# Changes to a nanobody designed against RimM

The target is ribosome maturation factor RimM from Muribaculaceae: MIKASELTAIGAIIKPHGVKGEMVINLRDDRIDIERTECIVMDIDGIYVPFFIENVRQKGRESYIIAIEGITSDTAAAEFNGKTVYALREHMAEMTDESDDGFYASDLIGFKAVKPDGTAIGVIDGIEDSTINVLAIIHADNDRTVYMPLADEFITDIDPDRQIITFDAPDGIESL

The starting binder is a 112-residue nanobody: EVQLVESGGGLVQAGGSLRLSCVASGIDVELSLMAWYRQPPGNERDWVATIGSRRTAVADSVKGRFTVSRDNAKNTLYLQMNSLEPEDTATYYCWDAQYQIWGQGTLVTVSS

Computed backbone of the complex, before any changes:
């Protein structure tokens, strides 16, 4: 069984492209290079199903046109509209563009999460990335779990040498 | 018009081998992305193997024991199952990505 723990969300299928089964995919950020993988996973009727990518070409900064083996009509392609696209975690190293100074979400595991005034939130002990909205799983005081969005508008600083990340998020975001 | 018909299931002793067939009509297996799934009794349907035009993928739980292949002349997909274990007991299904259709399934029972 392919389990959700073996997968990370990398983007979503938007719409068919043309009449021969190609699709538009939007990736969750521009550092993911889908051209470096041959296999993606999608949820079909509650089952994680691997698909082989036949061709890929860039359409925009985070947009690509993909051809999936065996999908050869716009009617078949339309069945994938809105589906979250996953990659196997073991393949993510090949898909990451190392030209940026950014971090993989999983690189943040073990980091101390703090507020801008230095107040401790907790320690990141996991990443929830089964959706395109990636969350840090923070182990806080009293064994509480805090889910914090890994979004640029909330992250004010990352110190990799001290393994500290600073979140400036609205009150109550942790309870969502 | 599009149909997938599995066969070759049955009772086999642990350590034995079995070959499942999926005969397709209305599609061309040579040009298709197809897969085998299985549903153990009382459990959810689980991915076993996928075959495309140039490559295959096999679930870790059956890697080295199961092989997916096809015979394009017979328009047939195969699952060769070796070193069978009791936990391989399930109904096995063939699936096609283009039409997202399932066959009716074929039951494999592995006795200890």
């Amino acid at each position: 069984m392919i389990k959700a723990s073996e997968l990370t969300a990398i983007g979503a299928i938007i719409k068919p492209h043309g009449v021969k089964g190609e699709m538009v995919i939007n990736l969750r950020d521009d550092r993911i290079d889908i051209e470096r993988t041959e296999c993606i996973v999608m949820d079909i009727d509650g089952i994680y199903v691997p698909f082989f990518i036949e061709n890929v070409r860039q359409k925009g900064r985070e947009s690509y046109i993909i051809a999936i083996e065996g999908i050869t009509s716009d009617t078949a392609a339309a069945e994938f509209n809105g589906k979250t696209v996953y990659a196997l975690r073991e393949h993510m190293a090949e898909m990451t563009d190392e030209s940026d100074d950014g971090f993989y979400a999983s690189d943040l595991i073990g980091f101390k999460a703090v507020k801008p005034d230095g107040t401790a939130i907790g320690v990141i002990d996991g990443i929830e990335d089964s959706t395109i909205n990636v969350l840090a799983i923070i182990h806080a005081d009293n064994d509480r779990t805090v889910y914090m969005p890994l979004a640029d508008e909330f992250i004010t600083d990352i110190d990799p040498d001290r393994q500290i990340i600073t979140f400036d998020a609205p009150d109550g975001i942790e309870s969502l | 018009e599009v149909q997938l018909v599995e066969s070759g299931g049955g009772l086999v002793q642990a350590g034995g081998s079995l070959r499942l067939s999926c005969v397709a009509s209305g599609i061309d297996v040579e040009l298709s992305l197809m897969a085998w799934y299985r549903q153990p009794p009382g459990n959810e349907r689980d991915w076993v193997a996928t075959i495309g035009s140039r490559r295959t993928a096999v679930a870790d739980s059956v890697k080295g024991r199961f092989t997916v292949s096809r015979d394009n002349a017979k328009n047939t997909l195969y699952l060769q199952m070796n070193s069978l274990e009791p936990e391989d007991t399930a109904t096995y299904y063939c699936w096609d990505a283009q039409y997202q259709i399932w066959g009716q399934g074929t039951l494999v029972t592995v006795s200890s």

The site centres on a largely hydrophobic target strand running from Ile47 to Phe51, with Phe52 just beyond it, and takes in the polar residues Glu69, Thr72, Ser73 and Glu79. The nanobody's framework covers the target's Ile47, Val49 and Pro50. CDR1 and CDR2 meet Phe52 and Glu69, while CDR3 reaches from Phe51 to Thr72 and Ala76. Numbering is sequential along each chain, without an antibody scheme. All structures and outcomes here are computed predictions, untested by experiment.

1. The first candidate carries Gln100→Arg in CDR3, where the glutamine only grazes the target's Ile44, Glu79 and Phe80. The computed result is much weaker binding than the starting design's. The model cannot place this candidate reliably, so no contacts explain why an arginine near a glutamate fares so poorly.

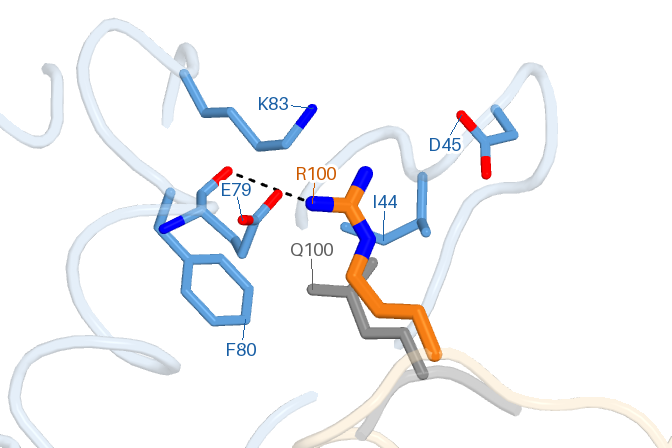
Gln100→Arg near the target's Ile44, Asp45 and Glu79, with the old side chain in gray, the new one in orange and target residues in blue. The close-ups each come from a single predicted structure, whose polar contacts are dashed; the text goes by what most predictions agree on, which may be fewer bonds.

2. Leu33→Phe alters a CDR1 residue that rests against the target's Phe51, Phe52 and Glu69. Predicted binding is far worse than that of the incumbent, still the starting design. No dependable pose emerges; the rigid ring may be too bulky for the space leucine fills.

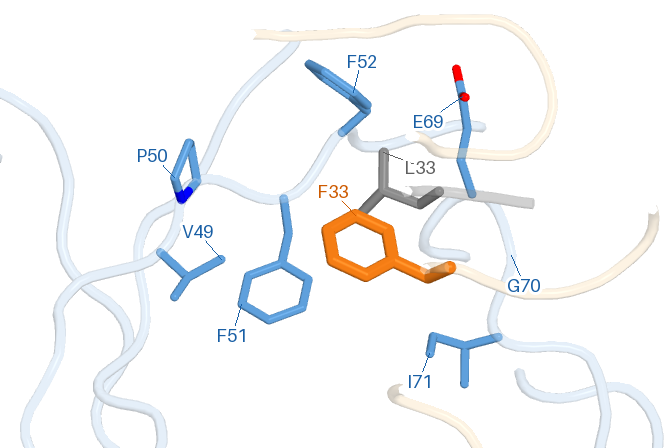
Leu33→Phe beside the target's Phe51, Phe52 and Glu69.

3. This candidate combines Gly52→Ser in CDR2 with Gln98→Glu and Gln100→Arg in CDR3. Gly52 brushes the target's Phe52 and Glu69, Gln98 hydrogen-bonds to its Thr72 and lies against Ala76, and Gln100 skims Ile44, Glu79 and Phe80. Relative to the incumbent, the changes make the modelled interaction much weaker. The binding geometry is uncertain, and since Arg100 alone also does badly, we learn little about the other two.

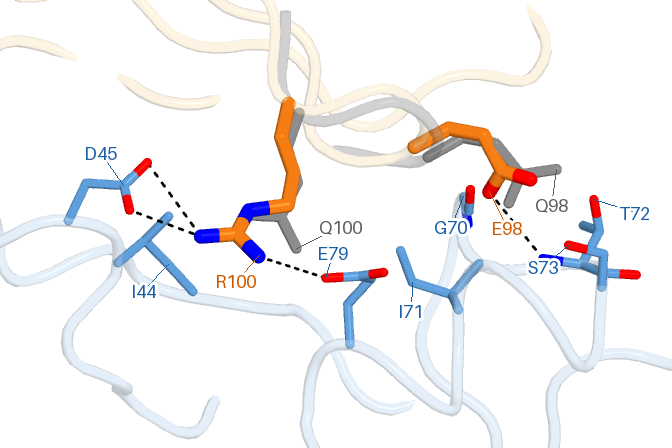
Gln98→Glu and Gln100→Arg with the target's Asp45, Thr72, Ser73 and Glu79.

4. Ala57→Met in CDR2 is paired with Gln100→Arg. The alanine sits against the target's Phe52, and the glutamine lies loosely by its Ile44, Glu79 and Phe80. Predicted affinity rises, and this candidate becomes the incumbent. Met57 keeps the target's Phe52 and reaches Cys39. Arg100 lies against the target's Ile44 and forms salt bridges with Asp45 and Glu79, despite the nearby positive charge of Lys83. The binder's Arg55 loses its contacts with the target's Glu38. Only Met57 separates this from candidate 1, so it makes the difference when Arg100 is present, perhaps because the extra hydrophobic contact steadies a pose in which the salt bridges can form. Whether Arg100 itself helps is unresolved.

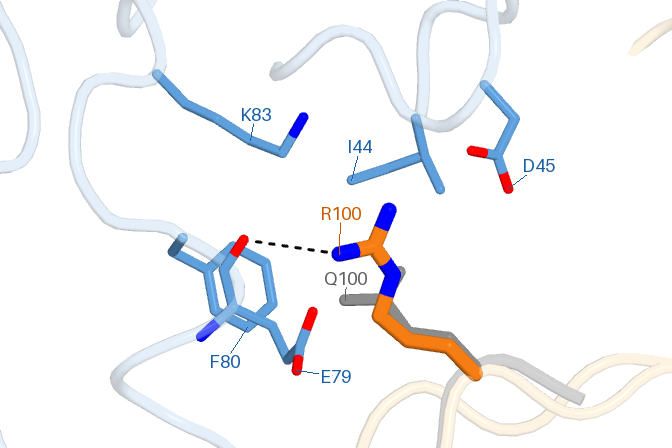
Gln100→Arg among the target's Ile44, Asp45, Glu79 and Lys83.

5. Arg55→Trp and Met57→Ile both fall in CDR2. Arg55 touches the target's Phe52, hydrogen-bonds to its Ile53 backbone and pairs with Glu69, while Met57 covers Cys39 and Phe52. The prediction is a large loss in affinity, with no trustworthy pose. Tryptophan cannot keep the salt bridge and isoleucine has less reach than methionine, so either could be responsible.

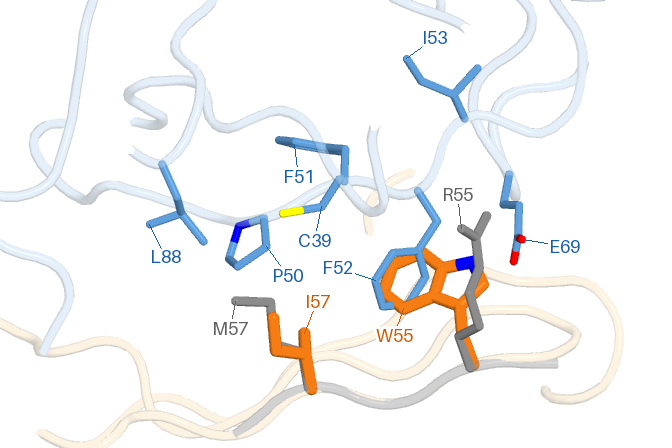
Arg55→Trp and Met57→Ile laid onto the earlier design's pose, near the target's Cys39, Phe52 and Glu69.

6. Ser32→Lys and Leu33→Ile in CDR1 come with Ser53→Lys in CDR2. Ser32 has no lasting partner, Leu33 meets the target's Phe51, Phe52 and Glu69, and the Ser53 backbone hydrogen-bonds to that glutamate. Computed binding is much weaker, and the complex is poorly defined. Positive charge near a glutamate looks attractive, but the long lysines or the branched isoleucine may not fit.

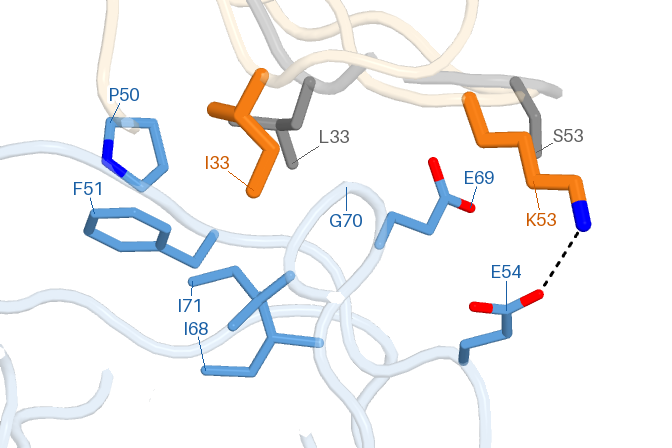
Leu33→Ile and Ser53→Lys by the target's Phe51, Glu54 and Glu69.

7. Thr56→Ile changes a CDR2 residue in glancing contact with the target's Phe52. Predicted binding is on par with that of the incumbent, which is retained. Isoleucine makes the same marginal contact, probably burying too little surface for its hydrophobicity to matter.

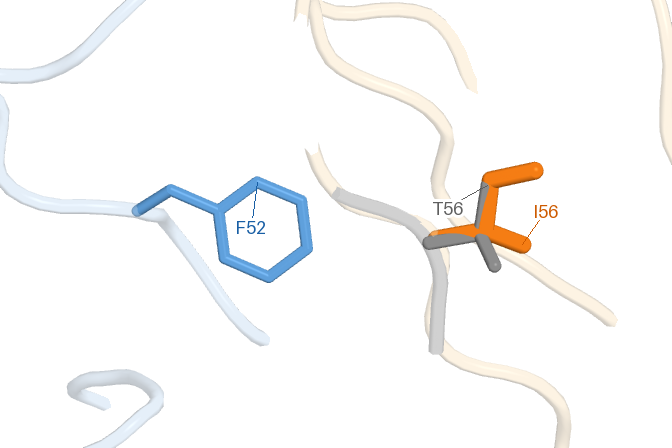
Thr56→Ile next to the target's Phe52.

8. Leu33→Phe returns, now alongside Met57 and Arg100, with the leucine still seated on the target's Phe51, Phe52 and Glu69. Relative to the incumbent, it makes the predicted interaction far weaker. The model finds no convincing arrangement, again consistent with limited room here.

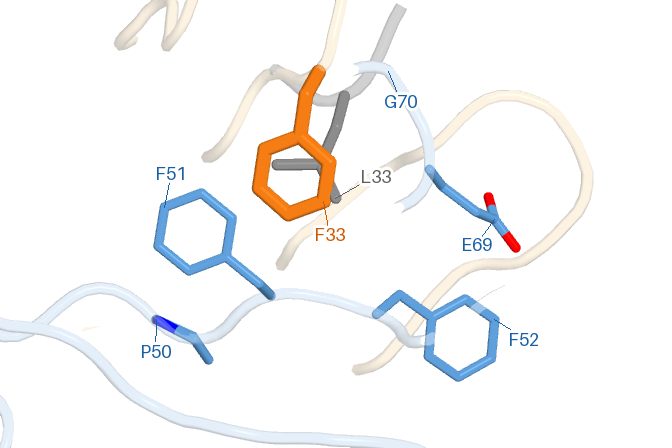
Leu33→Phe with the target's Pro50, Phe51, Phe52 and Glu69.

9. Gln98→Ser shortens the CDR3 residue that hydrogen-bonds to both the backbone and side chain of the target's Thr72. Expected affinity falls sharply. There is no reliable structure to inspect, but serine may be too short to make those bonds.

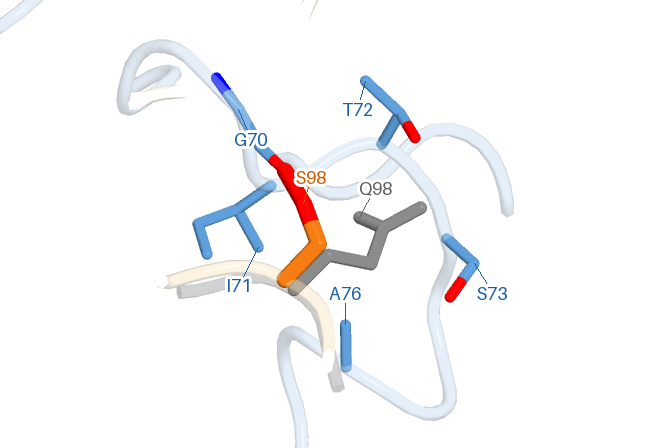
Gln98→Ser near the target's Thr72, Ser73 and Ala76.

10. Ala97→Asn and Arg100→Thr are both in CDR3. Ala97 lightly touches the target's Phe51 and Ile71, while Arg100 contacts its Ile44 and bridges to Asp45 and Glu79. The model returns a large loss in affinity and no settled pose. Losing the salt bridges and putting an amide beside hydrophobic residues are both plausible causes.

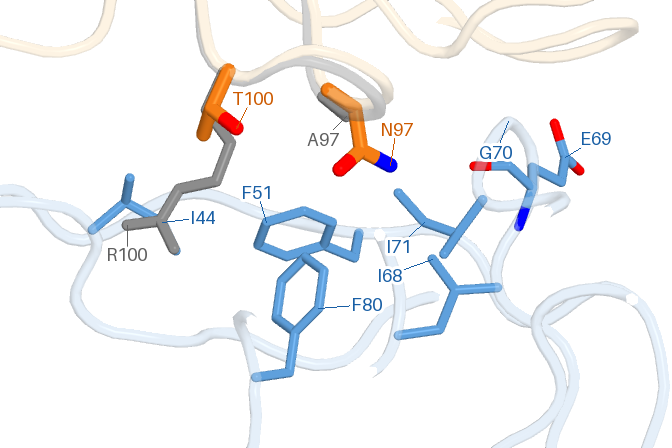
Arg100→Thr and Ala97→Asn laid onto the earlier design's pose, with the target's Ile44, Phe51 and Ile71.

11. Leu33→Arg is combined with Thr50→Lys in CDR2. Both original residues lean on the target's Phe52, and the leucine also meets its Phe51 and Glu69. The calculation gives much weaker binding and leaves the pose in doubt. Burying long, charged side chains against aromatic rings is probably costly, though the two effects cannot be separated.

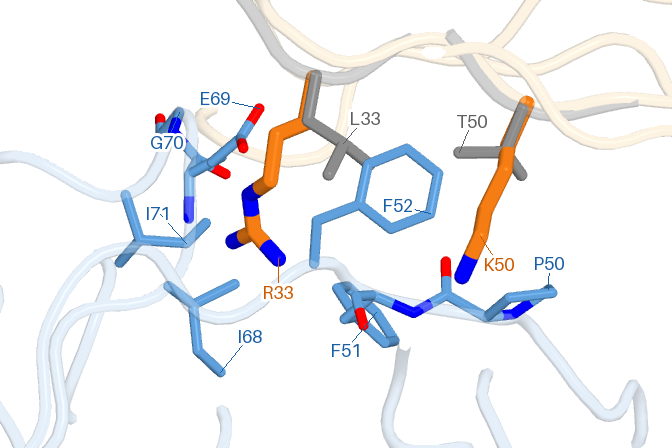
Leu33→Arg and Thr50→Lys laid onto the earlier design's pose, by the target's Phe51, Phe52 and Glu69.

12. Leu33→Ile accompanies Ser53→Ile and Arg54→Glu in CDR2. Leu33 lies on the target's Phe51, Phe52 and Glu69, the Ser53 backbone bonds to that glutamate, and Arg54 has no consistent contact. Binding is predicted to be far worse than the incumbent's, with no well-defined complex. The new Glu54 might repel the target's Glu69, or the isoleucines might disturb the packing.

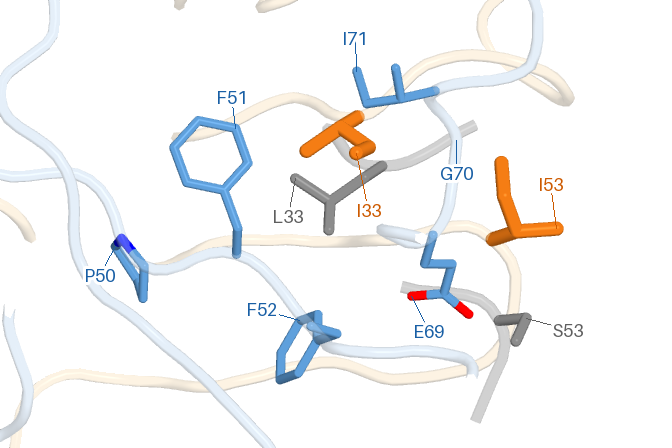
Leu33→Ile and Ser53→Ile beside the target's Phe51, Phe52 and Glu69.

13. Gln98→Glu, now the sole change, replaces the amide that hydrogen-bonds to the target's Thr72. It makes the modelled interaction stronger than the incumbent's and is carried forward. Glu98 rests on the target's Thr72 and bonds to the backbones and side chains of both Thr72 and Ser73. A carboxylate suits such a cluster of NH and hydroxyl donors, which likely outweighs the lost contacts of the binder's Leu33 and Trp95 with the target's Phe52 and Val49, respectively. Candidate 3 contains the same change, a reminder that a poor combination can include a useful substitution.

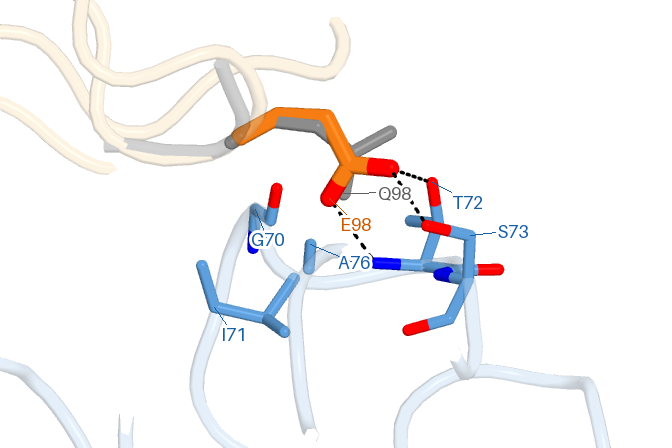
Gln98→Glu at the target's Thr72, Ser73 and Ala76.

14. Leu33→Val, Glu98→Lys and Arg100→Val arrive together. On the target, the leucine touches Phe51 and Glu69, the glutamate holds Thr72 and Ser73, and the arginine pairs with Glu79. Predicted affinity falls steeply, and no credible pose remains. Any of the three could contribute: valine fills less space at 33, lysine cannot accept hydrogen bonds at 98, and valine cannot form a salt bridge at 100.

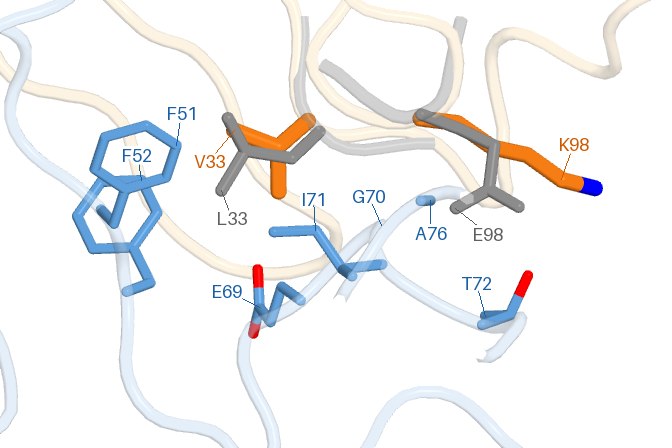
Glu98→Lys and Leu33→Val with the target's Phe51, Glu69 and Thr72.

15. Leu33→Phe is tried with Glu98 in place, where the leucine contacts the target's Phe51 and Glu69. The computed outcome is a large loss in affinity. This time the contacts can be read: Phe33 meets the target's Val49, Phe51 and Gly70, with a backbone hydrogen bond to Gly70. The binder's Arg54 and Arg55 gain contacts with the target's Glu69, but Ser53 loses a hydrogen bond to it, and Trp95 comes off the target's Phe51. The ring seems to fit only by rearranging its surroundings, so new contacts need not mean a better interface.

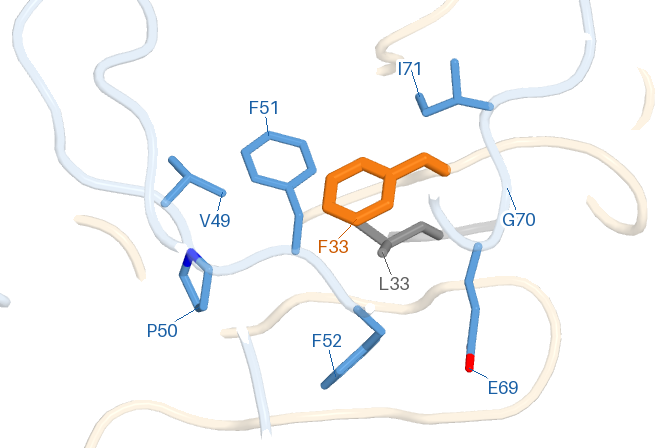
Leu33→Phe among the target's Val49, Phe51, Glu69 and Gly70.

16. Ser53→Pro, Arg54→Thr and Thr56→Gln all lie in CDR2. Ser53 hydrogen-bonds to the target's Glu69 through backbone and side chain, Arg54 just reaches that residue, and Thr56 skirts the target's Glu38 and Phe52. Predicted binding is better than the incumbent's, and all three are kept. Pro53 now presses against the target's Glu69 while Thr54 takes over the hydrogen bonding. Gln56 stays peripheral, and Leu33 regains the target's Phe52. Proline may stiffen the loop in a shape that presents the threonine well, but no change is tested alone.

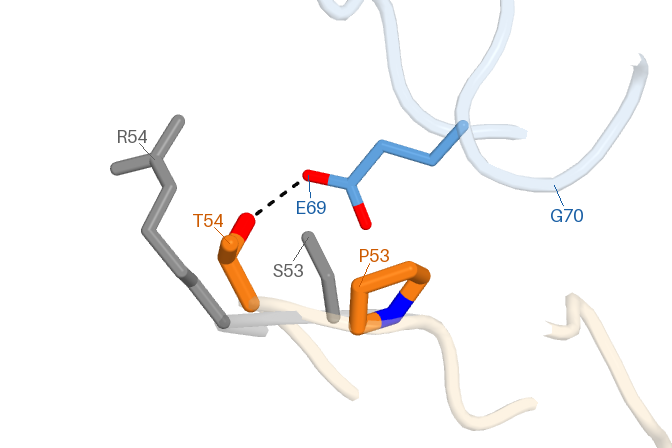
Ser53→Pro and Arg54→Thr beside the target's Glu69 and Gly70.

The best design overall carries Ser53→Pro, Arg54→Thr, Thr56→Gln, Ala57→Met, Gln98→Glu and Gln100→Arg. It is predicted to bind far better than the start, with a confidently modelled interface.

Its sequence is: EVQLVESGGGLVQAGGSLRLSCVASGIDVELSLMAWYRQPPGNERDWVATIGPTRQMVADSVKGRFTVSRDNAKNTLYLQMNSLEPEDTATYYCWDAEYRIWGQGTLVTVSS

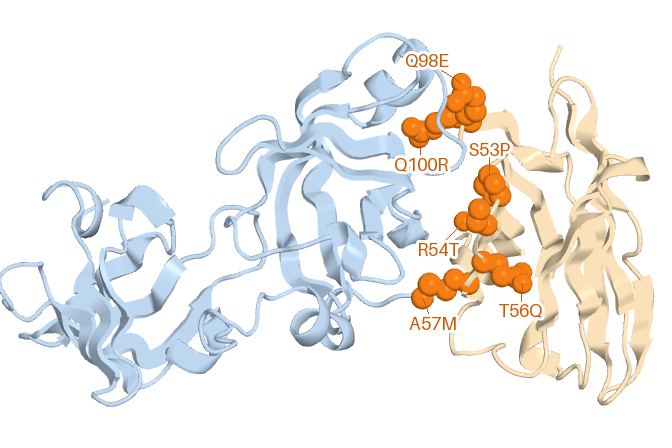
The final complex, with the target pale blue, the binder pale orange and side chains that differ from the start as orange spheres.

The predictions favor a binder that covers the target's hydrophobic stretch from Ile47 to Phe52. The binder's Tyr37, Arg45, Trp47 and Trp95 do much of this, although none is varied. Leucine is preferred at 33, Thr50 rests on the target's Phe52, and a long, flexible hydrophobic residue at 57 extends the cover to its Cys39.

Around that core, the models favor well-matched polar partners: a carboxylate at 98 for the target's Thr72 and Ser73, and Pro53, Thr54 and Arg55 as a group for its Glu69. Arg100 pairs with the target's Glu79, but features in improved designs only alongside Met57. Position 56 appears tolerant. The predictions argue against phenylalanine at 33 and serine at 98. Less certainly, because the evidence comes from combinations, they also disfavor β-branched or charged residues at 33, lysine at 50, 53 or 98, and removing Arg55 or Arg100.